# Substitutions in a minibinder against a Paenibacillus AraC family protein

The target is an AraC family ligand binding domain-containing protein from an unclassified Paenibacillus.

Target sequence: MKQLFEPVVFEEHQTLVWDYIIYTDDYYKGYYHWHQCCEIMFLHGGQGNVVVNQQMYDIRRGMLFFFQPYQLHRIYSEVSPACPFERSIFYIDPYVAENLLEGFSKRKATIILKLSQN

Starting binder sequence: NYFGLSEAEAQEVIAELQQFRANIQDLMKEVEEAGENGSGKVKKMAKKDLKALKALEKVVLLLIAAYRQ

The two are predicted to dock like this:
Amino acid sequence: MKQLFEPVVFEEHQTLVWDYIIYTDDYYKGYYHWHQCCEIMFLHGGQGNVVVNQQMYDIRRGMLFFFQPYQLHRIYSEVSPACPFERSIFYIDPYVAENLLEGFSKRKATIILKLSQN
Amino acid sequence: NYFGLSEAEAQEVIAELQQFRANIQDLMKEVEEAGENGSGKVKKMAKKDLKALKALEKVVLLLIAAYRQ
Repeated sequence: MKQLFEPVVFEEHQTLVWDYIIYTDDYYKGYYHWHQCCEIMFLHGGQGNVVVNQQMYDIRRGMLFFFQPYQLHRIYSEVSPACPFERSIFYIDPYVAENLLEGFSKRKATIILKLSQN
Repeated sequence: NYFGLSEAEAQEVIAELQQFRANIQDLMKEVEEAGENGSGKVKKMAKKDLKALKALEKVVLLLIAAYRQ
């Protein structure tokens, strides 16, 4: 299994990189990757799974996924015009992410991922 | 509720999301102040960061509403 480091480019003085409501309805190829920043993904719609911490979570609308800096993950979606993959993604600088996520431990971020297992 | 949680579990998640929202609001204040005190490029990046933080807050509010049902 190939693991790919994909750094996210932040401009000088930028602390967040984001795309709100990314819509895909024809093809989505997921692969295992990791990056230097925190990623928050909110699922607006779609079918498929997320693999993180060697566990697979079926995805459904309303789930929130939190990926720690350097945390290996893979998102797979079975896309079609009838079942599009819609998500919002926020990449957050690790230093800023520590303050933003105060009160969310690594275990609390895992709790959000556990809720997506329902 | 929607995620199949007990009421106690849902309320715990709501409390965590409220703390997350508060942290987002605190960061928005810091970003706004940095922009006011900074150069033109710093101001432009502050505006982009504020827009992203507002979008993230909207997502958190949607989640809180979902867990309250």

All structures and binding effects here are computed predictions, not experimental findings.

## L27K, L53H and A55P

How does the binder mutant carrying L27K, L53H and A55P fare against the starting design?

Result: It is predicted to fare far worse, and the start remains the running best. Originally, L27 rests on target V96, L53 on target L16, and A55 on target W18 and F90. The mutant cannot be placed reliably. Proline may disrupt the binder's second helix, but the three effects cannot be separated.

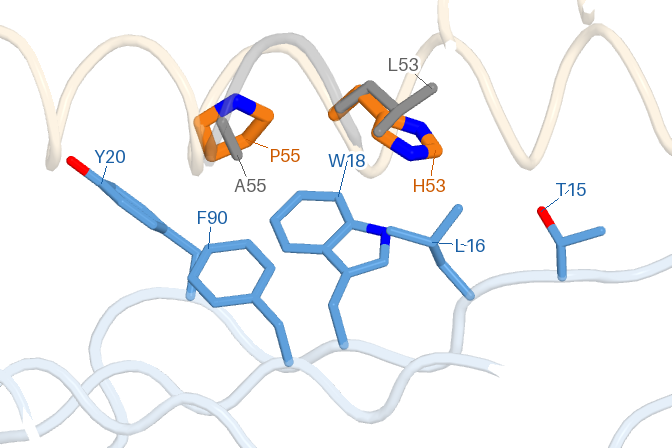
A55P and L53H overlaid on the earlier pose near target L16, W18 and F90, with old side chains gray, new ones orange and target residues blue. Each close-up shows one of several predicted models, with close polar atoms joined by dashes; a bond that most other predictions lack is treated as absent in the text.

## L17I, N23T and D49M

True or false: L17I, N23T and D49M together strengthen binding.

Result: False; predicted binding gets much weaker, with no dependable bound structure. In the running best, L17 grazes target F104, N23 hydrogen-bonds to the target backbone at L100 and E102, and D49 bonds to target T15 and L16. Threonine is shorter than asparagine and methionine is a poor hydrogen-bonding partner, so lost polar anchors are a plausible cause.

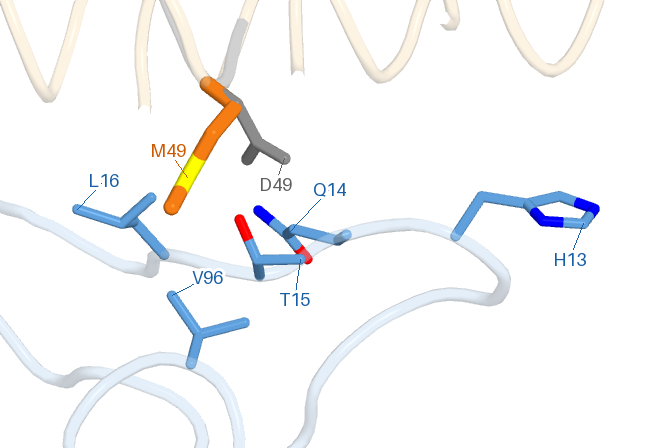
D49M overlaid on the earlier pose near target H13, Q14, T15 and L16.

## E16R

Is E16R a gain-of-affinity substitution?

Result: No, it sharply reduces predicted affinity. E16, in the binder's first helix, lies against target F104, while the arginine mutant has no trustworthy pose. The charge is reversed, but that contact does not explain so large a loss.

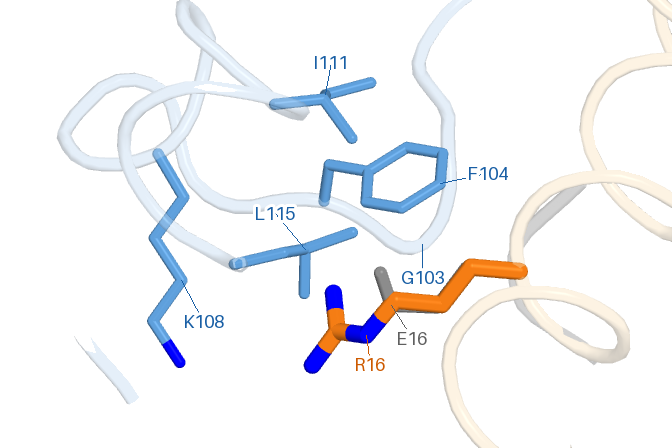
E16R with target G103, F104, K108 and L115.

## L53E and Y67H

What's the binding outcome of L53E with Y67H?

Result: A predicted improvement, making this the running best. In the second helix, E53 keeps leucine's contact with target L16 and adds a hydrogen bond to target T15. Y67 only brushes target L115, and H67 has no stable partner. Elsewhere, binder F20 gains target F66, while binder D49 stops nestling against target L16. The new hydrogen bond may help, though neither substitution is tested alone.

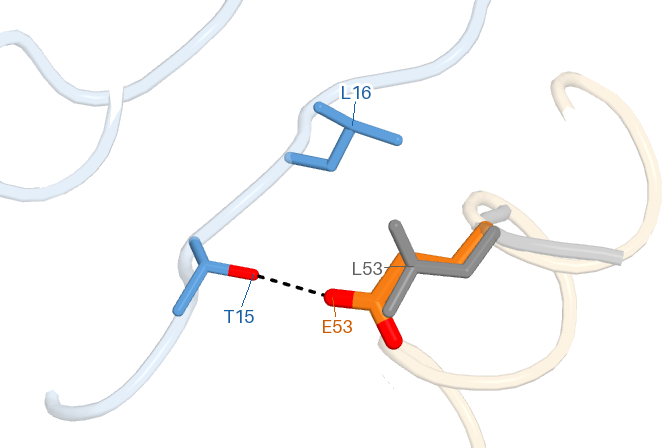
L53E with target T15 and L16.

## A52I and A55L

How does the A52I, A55L mutant compare with the running best?

Result: It fares far worse in the prediction and has no reliable placement. Both alanines sit in the second helix, A52 against target L16 and W18, and A55 against target W18 and F90. The helix probably lies too close here for at least one of the larger, branched side chains.

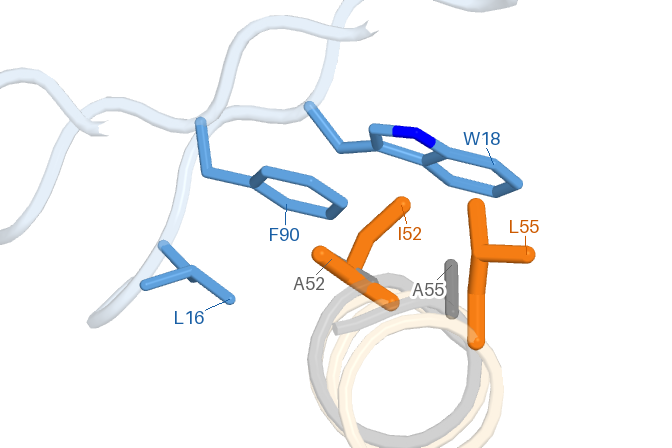
A52I and A55L overlaid on the earlier pose near target L16, W18 and F90.

## D49N

True or false: D49N strengthens binding to the target.

Result: True, predicted binding improves, and D49N joins the running best. Aspartate hydrogen-bonds to target T15 and to the backbone of T15 and L16. Asparagine keeps the T15 bonds and exchanges the L16 backbone for that of H13. Its amide can donate hydrogen bonds as well as accept them, which likely suits this loop.

Binder K51 also gains target W18. The improvement comes despite binder F20, E53 and L56 losing touch with target F66, L16 and I40, respectively.

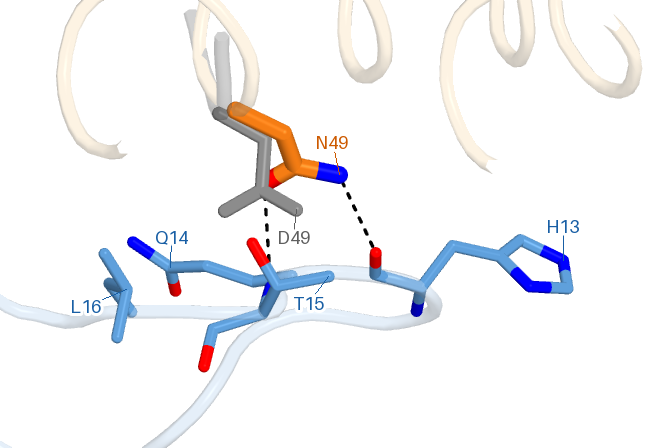
D49N with target H13, Q14, T15 and L16.

## V13T, M45R and E53L

Is V13T, M45R and E53L a gain-of-affinity combination?

Result: No, it greatly reduces predicted affinity. Binder position 13 skims target L113 either way. M45 lies along target E11, H13 and Q14; arginine keeps the latter two and forms a salt bridge with E11. L53 trades the hydrogen bond to target T15 for contact with target L16, and binder L56 regains target I40. These reasonable-looking contacts do not explain the drop, and a new salt bridge is evidently no guarantee of a better design.

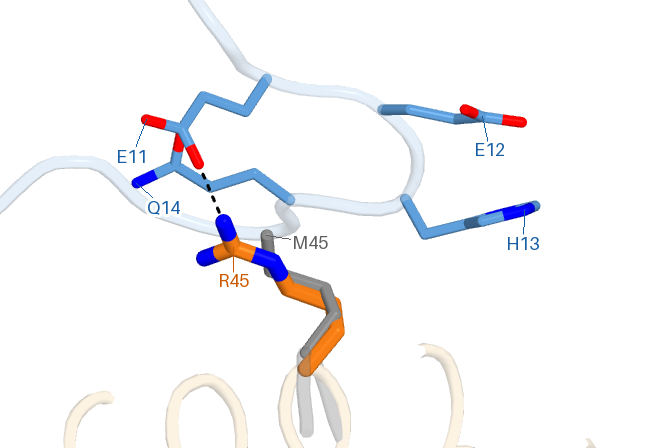
M45R with target E11, E12, H13 and Q14.

## F20E and L63K

What's the binding outcome of F20E with L63K?

Result: A large predicted reduction, leaving no credible pose. F20, in the first helix, nestles among target I40, L100, L101 and F104. L63, in the second, meets target F42, L64 and L113. Both substitutions put charges into hydrophobic surroundings, where giving up water is probably too costly.

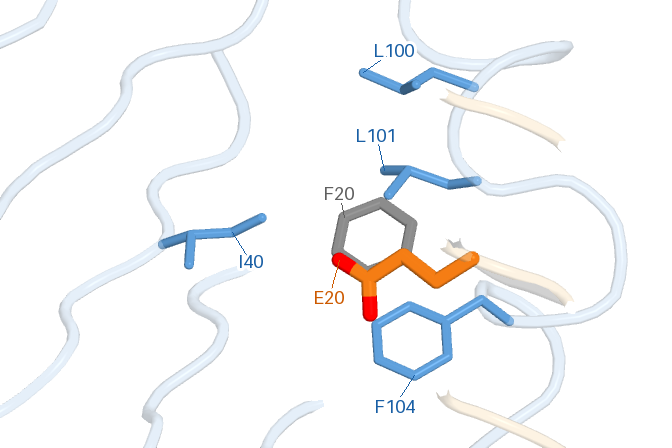
F20E overlaid on the earlier pose near target I40, L100, L101 and F104.

## E16R, E53L and L63A

How does the mutant with E16R, E53L and L63A fare against the running best?

Result: It is predicted to fare better, and all three substitutions carry forward. Binder E16, by now salt-bridged to target R107, becomes an arginine that lies against target F104 and L115, although near R107's like charge. L53 again swaps target T15 for L16. A63 keeps target F42 and L64 but lets go of L113.

Binder F3, L17 and L56 gain target M63, F104 and I40, respectively, while binder L27 loses target T15. The smaller alanine may let the helices settle more closely. No substitution earns individual credit, and the other two both appeared in mutants that fared far worse, so context seems to matter.

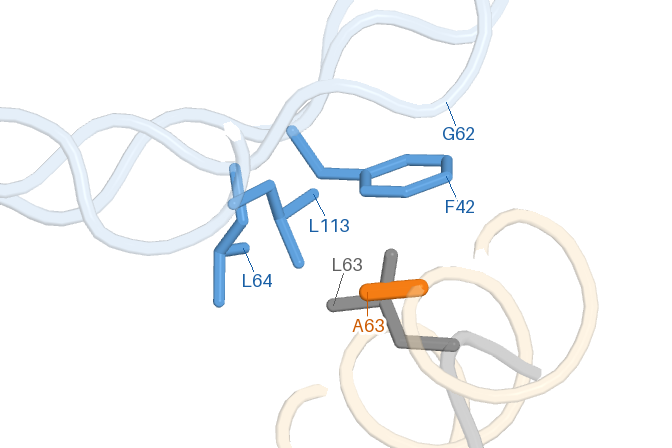
L63A with target F42, G62, L64 and L113.

## N49I, L56F and A66L

True or false: N49I, L56F and A66L together strengthen binding.

Result: False; modelled binding gets much weaker, and the binder's placement becomes uncertain. Isoleucine cannot make N49's side-chain hydrogen bonds to target H13 and T15. Phenylalanine may crowd the space L56 fills against target I40 and F90. Leucine also adds bulk where A66 just reaches target G62. Any of these could contribute.

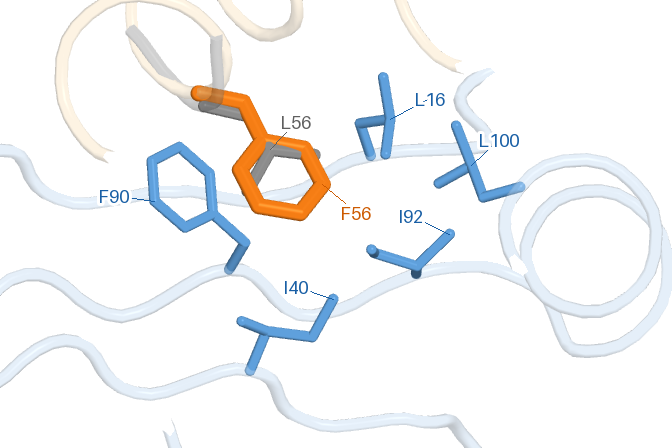
L56F with target L16, I40, F90 and L100.

## R16L, L17F and A63S

Is R16L, L17F and A63S a gain-of-affinity combination?

Result: No, predicted affinity is about unchanged, so the running best stays. Leucine at binder position 16 keeps target F104, shedding both the L115 contact and the like-charge pairing with R107. F17 moves from target F104 to L64 and F66, and binder F20 also reaches F66. S63 keeps target F42, loses L64 and hydrogen-bonds to the G62 backbone. Gains and losses may cancel.

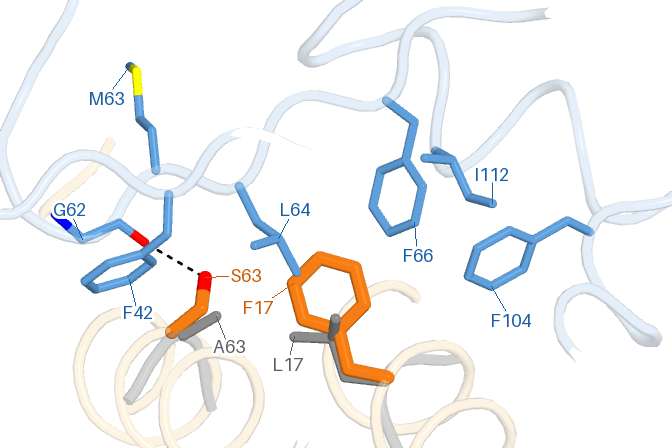
A63S and L17F with target F42, G62, L64, F66 and F104.

## R16E, L62E and H67Y

What's the binding outcome of R16E, L62E and H67Y?

Result: No meaningful predicted shift, and none is kept. E16 retains target F104 but not L115. E62 touches target F42 just as leucine does, perhaps with its charged tip left in water. Y67 exchanges histidine's contact with target L113 for a glancing one with L115.

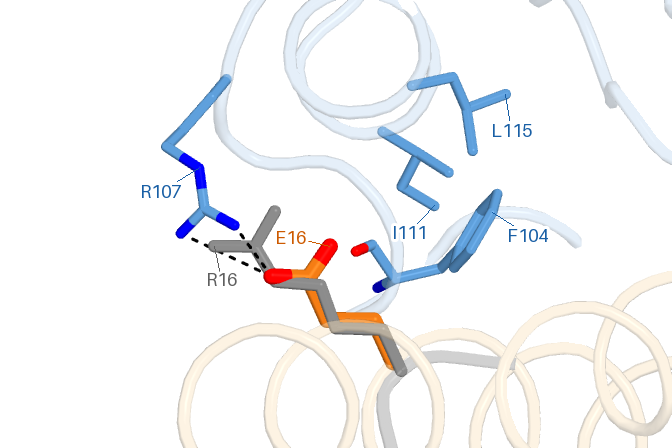
R16E with target F104, R107, I111 and L115.

## V13I, L17F and L62Y

How does the V13I, L17F, L62Y mutant compare with the running best?

Result: It is predicted to fare about equally and is set aside. V13 grazes target I112, and isoleucine extends this light touch to I111, L113 and L115. F17 keeps target F104 and adds L64 and I112, while Y62 keeps target F42 and adds H44. There seems to be room for larger side chains here, but filling it brings no clear benefit.

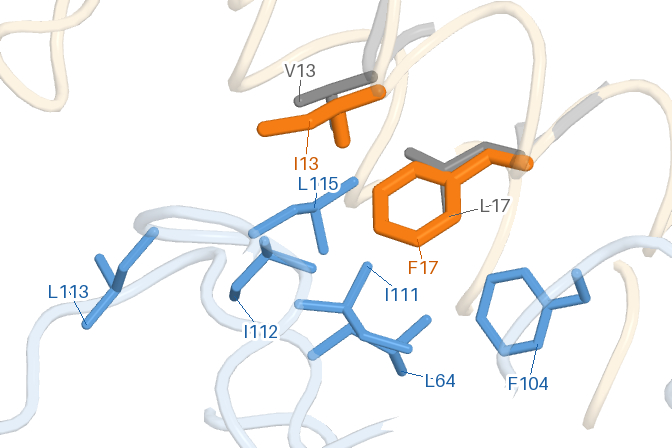
L17F and V13I with target L64, F104, I112 and L113.

## K51L

True or false: K51L strengthens binding to the target.

Result: False; predicted binding is essentially unchanged, and lysine stays. K51, in the second helix, rests against target W18, which the shorter leucine only skims. This suggests that the contact contributes little.

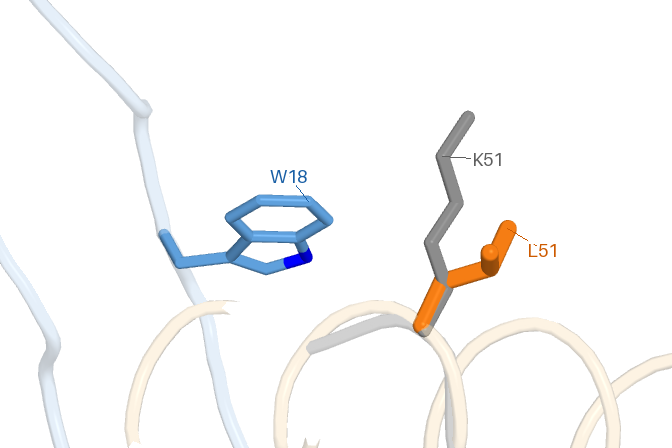
K51L with target W18.

## L5D and H67F

Is L5D with H67F a gain-of-affinity pair?

Result: No, predicted affinity holds about level, and neither is adopted. In the binder's opening loop, D5 loses leucine's contact with target S116, and nearby Y2 releases target R60 and R61. F67 keeps target L113 and adds K114 and L115. Binder K48 gains a salt bridge to target E11, and binder V59 meets target Y20. These gains may offset the loosened loop.

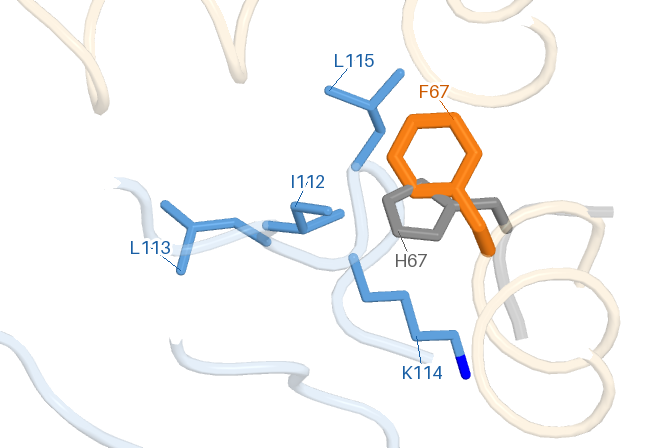
H67F with target I112, L113, K114 and L115.

## K51F, L56R and A66L

What's the binding outcome of K51F, L56R and A66L?

Result: A steep predicted reduction, with no convincing bound arrangement. The replaced residues lie against target W18 (K51), against I40 and F90 (L56), and lightly against G62 (A66). Burying arginine at the hydrophobic position 56 is the likeliest problem. However, both mutants that alter L56 also carry A66L, so the blame remains uncertain.

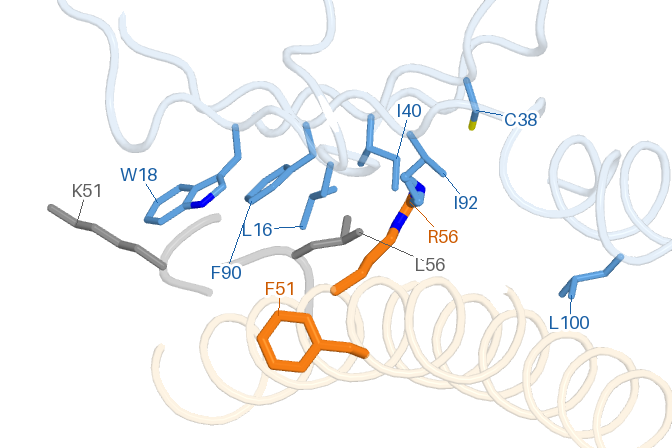
L56R and K51F overlaid on the earlier pose near target W18, I40 and F90.

## R16E

How does R16E alone fare against the running best?

Result: It is predicted to fare about equally, so arginine stays. Glutamate keeps target F104, loses L115 and removes the like charge beside R107. This suggests that arginine was not the main source of the earlier three-substitution gain. The contacts leave unexplained why it was so damaging in the starting design.

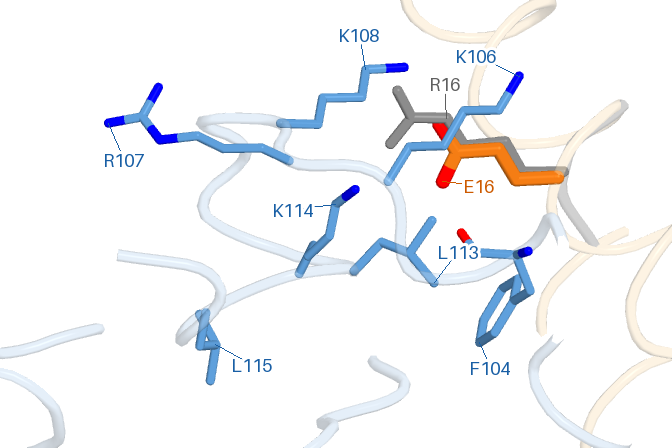
R16E with target F104, R107, L113 and L115.

## The best design and what the target wants

The overall best carries E16R, D49N, L63A and Y67H, with position 53 back at leucine. It is predicted to bind far better than the start, and its modelled interface is confident.

Final binder sequence: NYFGLSEAEAQEVIARLQQFRANIQDLMKEVEEAGENGSGKVKKMAKKNLKALKALEKVVLLAIAAHRQ

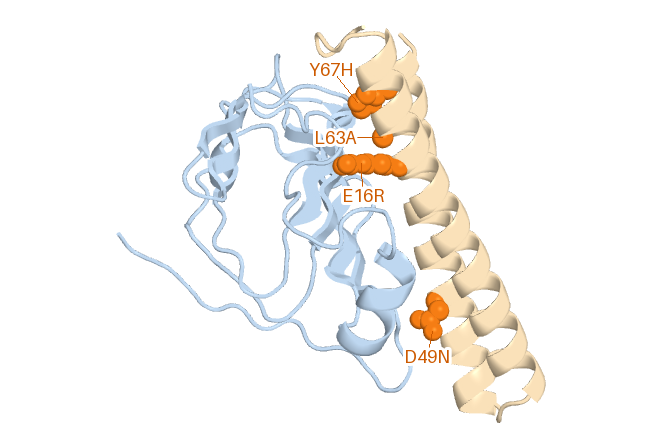
The final complex, with the target pale blue, the binder pale orange and side chains that differ from the start as orange spheres.

The predictions favor a hydrophobic core: binder F20 against target I40, L100, L101 and F104, L56 against target I40 and F90, and V59 against target F42 and F90. They also favor small residues where the second helix appears to lie close, namely A52 and A55 by target W18, and A63 by target F42 and L64. Most of this evidence comes from combined substitutions, and V59 is never varied.

Beside that core, the predictions favor amides that can bond to the target backbone: binder N23 at target L100 and E102, and N49 at target H13 and T15. D49N is the only gain traced to a single substitution. Binder positions 17, 51, 62 and 67 appear more forgiving, while the effects at 16 and 53 seem to depend on the surrounding sequence.

The predictions argue against charges in the core, proline or extra bulk at the close-fitting alanines 52 and 55, and hydrophobic replacements for N49. Extra contacts or a new salt bridge are not enough by themselves to improve predicted binding.